Q: The target is the ribonuclease P protein component from a Clostridiales bacterium: MGGWGRALQRQYRLGPDRQFRYVYRRGCRVSGKDITLLYVRSRQKRVGFSVSKKVGGAVVRNRTKRLLREVFRPRMADLPNGLYVVIARPGLPSQTFLQLSQNVDGLLQKLIRTQSAEPRRDQGSRNP

The starting minibinder is: DEEYEKEMDSIFKAADELADNQPEFWKEKLHDIAIDFIADVSENPENLRESFEKFLKSLFEEGGEEILEEFLSLLNQ

A: All structures and outcomes here are computed predictions, with no lab measurement behind them.

Q: Binder helix 2 takes K to E at position 27, I to L at 38 and S to E at 42. K27 has no steady contact, I38 rests against target Y24, L38 and I87, and S42 meets target R29 and S31. Is this variant predicted to bind worse than the start?

A: Yes, far worse, so the start remains the incumbent. E42 pairs with target R29, but E27 lies near the like-charged target D17. The leucine misses target L38, and binder I35 loses target Y24 and V51. Repulsion and looser packing may both contribute.

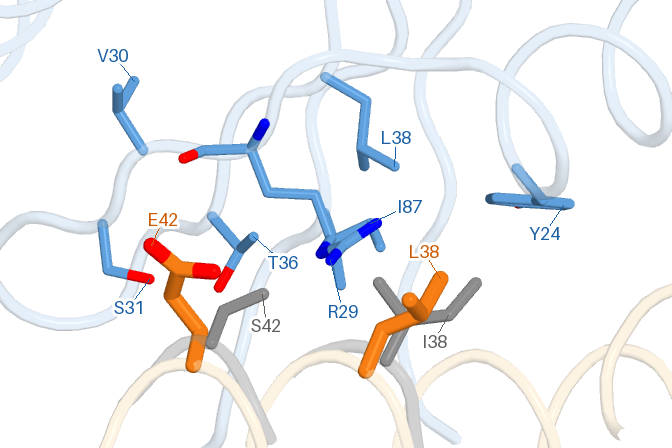
I38L and S42E near target Y24, R29, L38 and I87, with old side chains gray, new ones orange and the target's blue. Each close-up shows one of several predicted models, with close polar atoms joined by dashes; the discussion ignores those that don't recur across predictions.

Q: Take Q to H at position 22, a loop residue without steady contact, and W to Y at 26, where the helix 2 tryptophan hydrogen-bonds to target D17 and touches R21 and Y24. Does the modelled binder become less sticky?

A: No, stickier, and both mutations carry forward. Y26 lies against target D17 and R21 without that hydrogen bond, while H22 still has no steady partner. These contacts don't explain the gain.

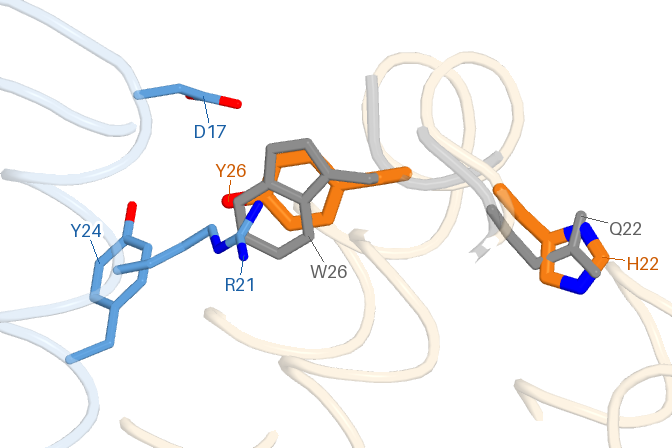
W26Y and Q22H with target D17, R21 and Y24.

Q: Consider D to N at position 9, D to E at 32 and I to M at 38. D9, in helix 1, pairs with target R25, D32 touches target K53, and I38 meets the hydrophobic patch of target Y24, L38 and I87. Is it true that predicted binding is poorer?

A: Yes, much poorer, with no reliable placement on the target. Losing a charge and swapping a branched side chain for a flexible one are both plausible causes.

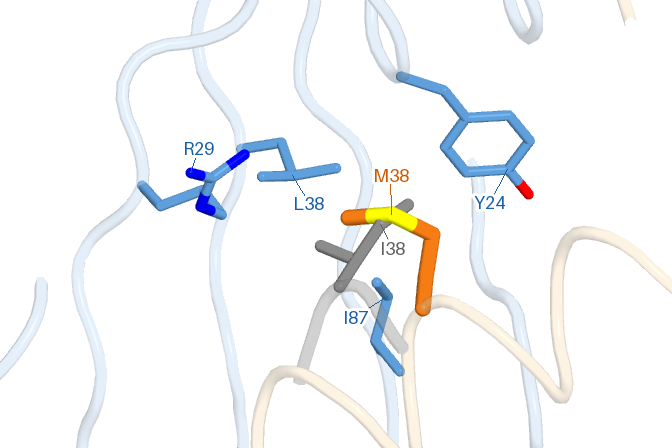
I38M with target Y24, R29, L38 and I87.

Q: What of S to T at position 42, where serine forms a backbone hydrogen bond with target S31? Is binding predicted to be less or more avid?

A: More avid, and T42 joins the incumbent. It nestles against target R29, V30, S31 and T36. Threonine keeps a hydroxyl and adds a methyl group, which probably fills space against these strands.

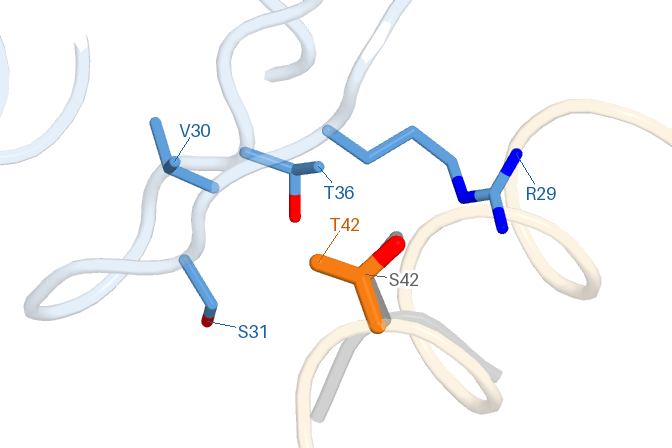
S42T with target R29, V30, S31 and T36.

Q: Take D to W at positions 9 and 36, with I to M at 35. D9 pairs with target R25, I35 contacts target Y24, S50, S52 and I87, and D36 bonds with target S52 and K54. Is the prediction worse than the incumbent's?

A: Yes, far worse, and the docking is uncertain. Bulky rings replace acids facing a positive surface while a central hydrophobic residue changes shape; any of these could be responsible.

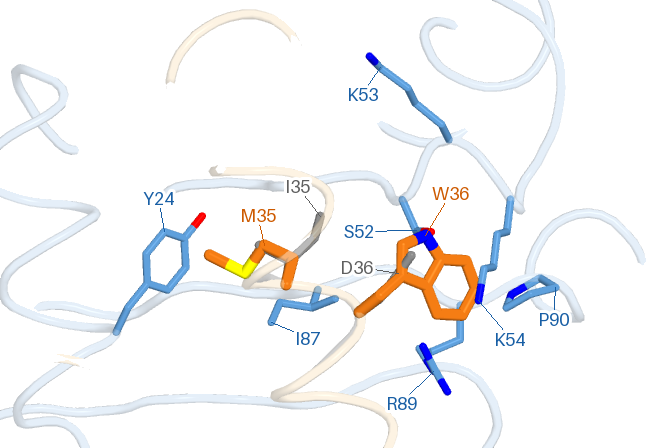
I35M and D36W, laid onto the earlier design's pose, with target Y24, S52, K54 and I87.

Q: Suppose I to M at position 38, on the hydrophobic patch, comes with D to N at 40, whose aspartate forms a salt bridge with target R89. Is the modelled binder less sticky?

A: Yes, much less, and no dependable complex emerges. Asparagine cannot supply the charge, and methionine may fit the patch poorly, but their effects can't be separated.

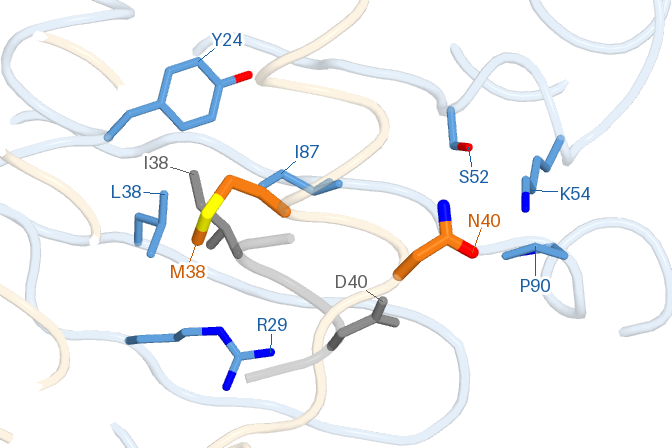
I38M and D40N with target Y24, L38, K54 and I87.

Q: Consider E to I at position 5, in helix 1, and I to Q at 38. E5 only grazes target R29, while I38 spans target Y24, L38 and I87. Should I expect poorer binding?

A: Yes, far poorer. I5 finds no steady partner. Q38 touches target Y24 and hydrogen-bonds to its backbone, but leaves target L38 and I87. A polar amide probably suits this greasy spot badly, though position 5 may matter too.

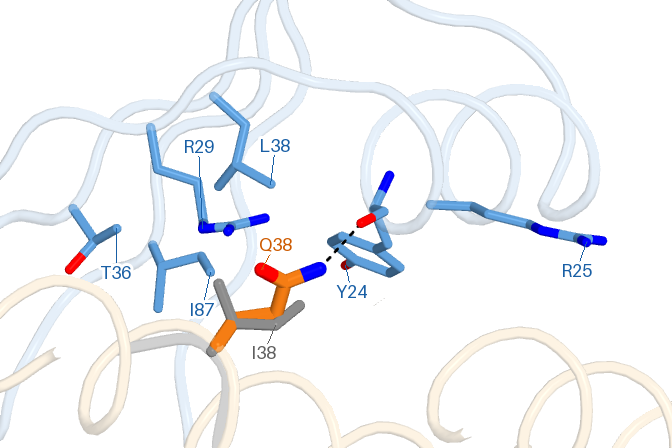
I38Q with target Y24, L38 and I87.

Q: With R to D at position 49, a helix 3 residue lacking steady target contact, is predicted binding less or more avid?

A: Less avid. D49 makes no steady contact either, so the interface offers no explanation. An effect on the binder's own fold is possible.

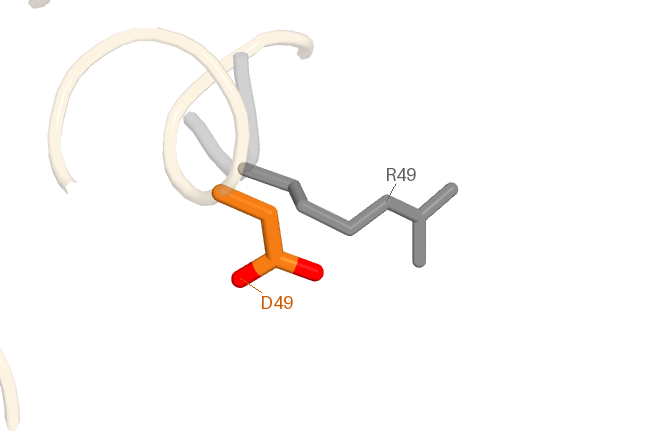
R49D, with no target residue close enough to draw.

Q: Take Y back to W at position 26, I to L at 38 and T to D at 42. Y26 touches target R21, I38 the hydrophobic patch, and T42 target R29, V30, S31 and T36. Is this variant predicted to bind worse?

A: Yes, far worse, despite new polar bonds. W26 hydrogen-bonds to target D17, and D42 bonds with target S31, T36 and R89. But the leucine again misses target L38, and binder I35 loses target Y24 and I87. Polar gains apparently don't make up for lost packing.

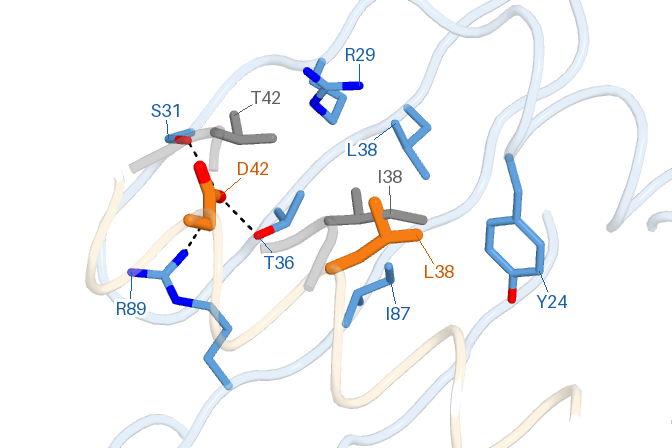
T42D and I38L with target Y24, S31, T36, I87 and R89.

Q: Suppose E to I at position 5, A to R at 19 and I to L at 35. In helix 1, E5 brushes target R29 and A19 target R21, while I35 sits against target Y24, S50, S52 and I87. Does predicted stickiness fall?

A: Yes, steeply, leaving the binder's position unresolved. R19 would bring positive charge near target R21, and leucine branches differently from isoleucine, so either might disrupt the fit.

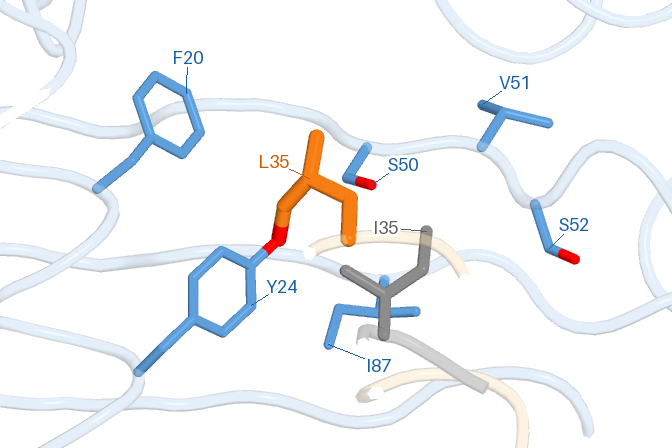
I35L with target Y24, S50, S52 and I87.

Q: Consider F to L at position 12, I to V at 38 and T to I at 42. F12, in helix 1, leans on target R25, I38 on the hydrophobic patch, and T42 on the strands around target S31. Is it true that modelled binding is poorer?

A: Yes, much poorer, without a trustworthy docked structure. Two side chains shrink and the third loses its hydroxyl, so conservative-looking swaps may add up to a poor fit.

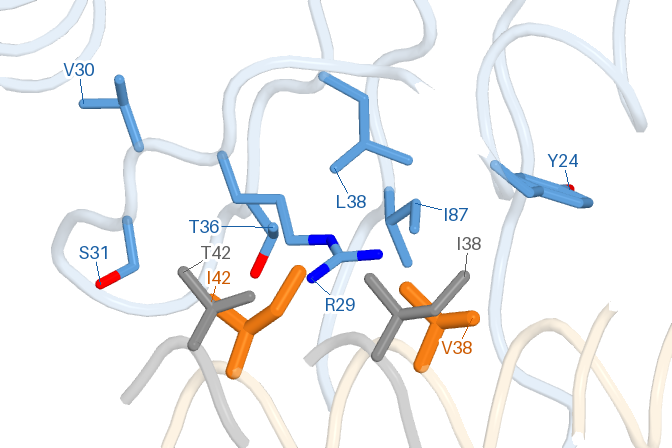
T42I and I38V with target Y24, S31, T36, L38 and I87.

Q: With K to E at position 13, where the helix 1 lysine lies against target R25, is predicted binding less or more avid?

A: About equally avid, so K13 stays. E13 also lies against target R25, but binder D9 loses its salt bridge to that arginine, perhaps cancelling any benefit of the added acid.

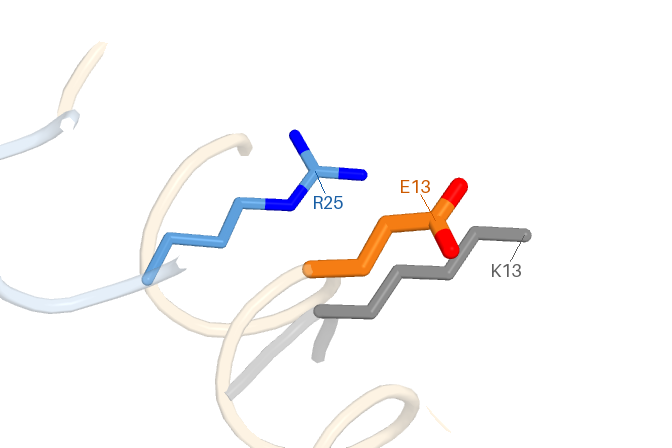
K13E with target R25.

Q: Take M to W at position 8 and D to E at both 20 and 36. In helix 1, M8 skims target R29 and D20 pairs with target R21; in helix 2, D36 bonds with target S52 and K54. Is the prediction worse than the incumbent's?

A: No, it is better, and all three carry forward. W8 lies against target R29 and hydrogen-bonds to the backbone of target Y24 and R25. The glutamates keep the old partners, with E20 adding target R18 and E36 adding target R89. Longer reach and a broad ring plausibly help, though none is isolated here.

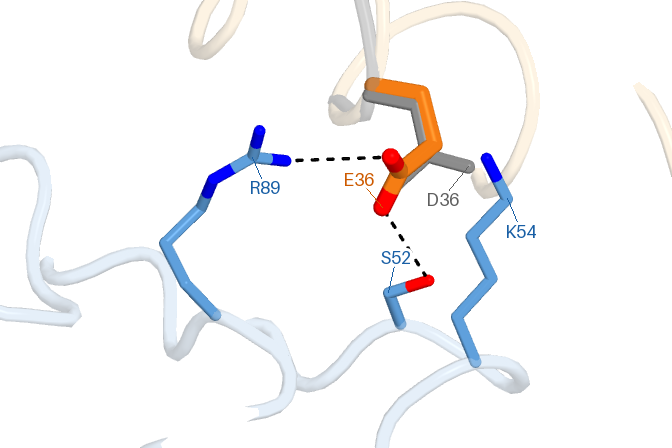
D36E with target S52, K54 and R89.

Q: Suppose E returns to D at position 20, where it bridges target R18 and R21. Is the modelled binder less sticky?

A: No, about equally sticky, and E20 stays. D20 pairs only with target R21, and binder D16 trades its salt bridge with that arginine for a backbone hydrogen bond. Reaching target R18 seems dispensable, suggesting the previous gain owes more to W8, E36 or both.

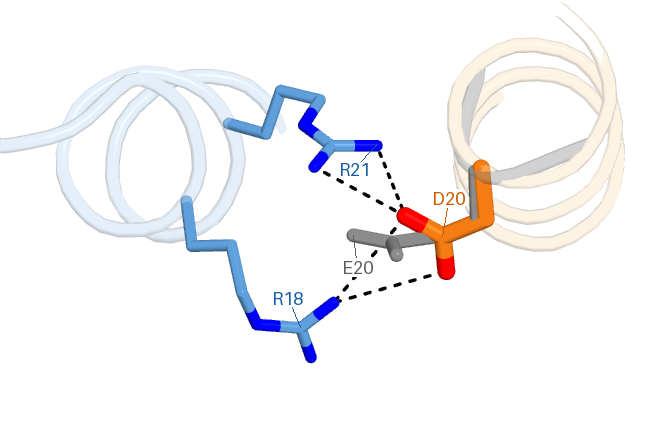
E20D with target R18 and R21.

Q: Consider E to D at position 28 and D to A at 32, both in helix 2. E28 has a backbone hydrogen bond with target K53, and D32 hydrogen-bonds to target S52 and the K53 backbone. Should I expect poorer binding?

A: Yes, poorer. D28 has no steady contact, A32 only just reaches target K53, and binder I35 loses target S52. The shorter side chains probably loosen the hold on this stretch.

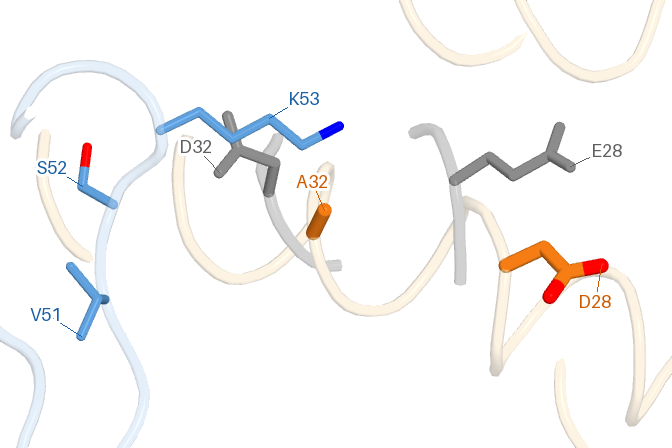
D32A and E28D with target V51, S52 and K53.

Q: Take E to Q at position 5, T to M at 42 and E to P at 43. E5 now pairs with target R29, T42 sits against the strands, and E43 pairs with target R89. Is predicted binding less or more avid?

A: Far less avid, with no convincing arrangement of the complex. Both charges vanish, methionine may crowd the strands, and proline may distort helix 2.

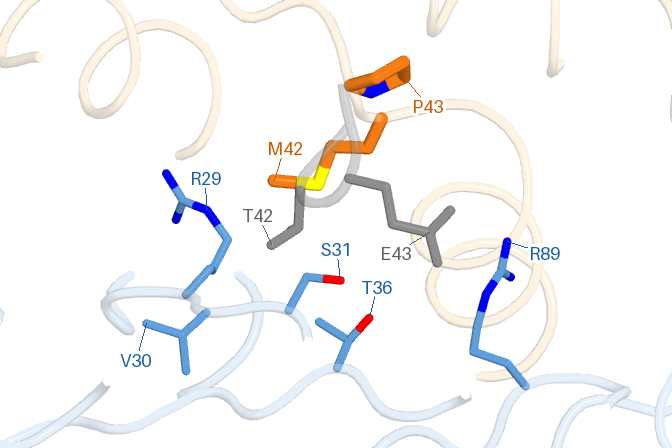
T42M and E43P, laid onto the earlier design's pose, with target R29, S31, T36 and R89.

Q: Which design comes out best overall?

A: The one carrying M8W, D20E, Q22H, W26Y, D36E and S42T, predicted with a confident interface to bind far better than the start: DEEYEKEWDSIFKAADELAENHPEFYKEKLHDIAIEFIADVTENPENLRESFEKFLKSLFEEGGEEILEEFLSLLNQ

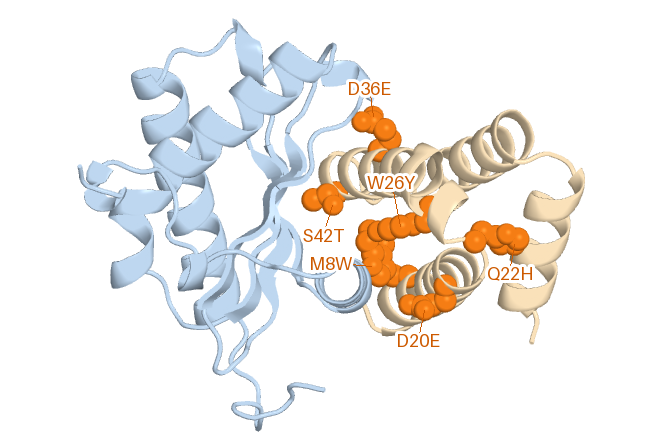
The final complex, target pale blue and binder pale orange, with side chains that differ from the start as orange spheres.

Q: What does this target want from a binder?

A: The predictions favor a hydrophobic center ringed by acids. Binder I35 and I38 cover the patch around target Y24 and I87, with H31 hydrogen-bonding to that tyrosine. Every variant changing either isoleucine fares far worse, though always alongside other mutations. Threonine suits position 42, the only gain traced to a single mutation. The best design also lays aromatic W8, F12 and Y26 against target arginines.

Around them, binder acids at 5, 9, 16 and 20 meet target R29, R25, R26 and R21, those at 28 and 32 hold target S52 and K53, and those at 36, 40 and 43 meet target K54 and R89. Position 20 accepts either acid, and 13 either charge. The predictions argue against stripping these acids, trading central packing for polar bonds, or putting aspartate at 49, even though it makes no steady contact with the target.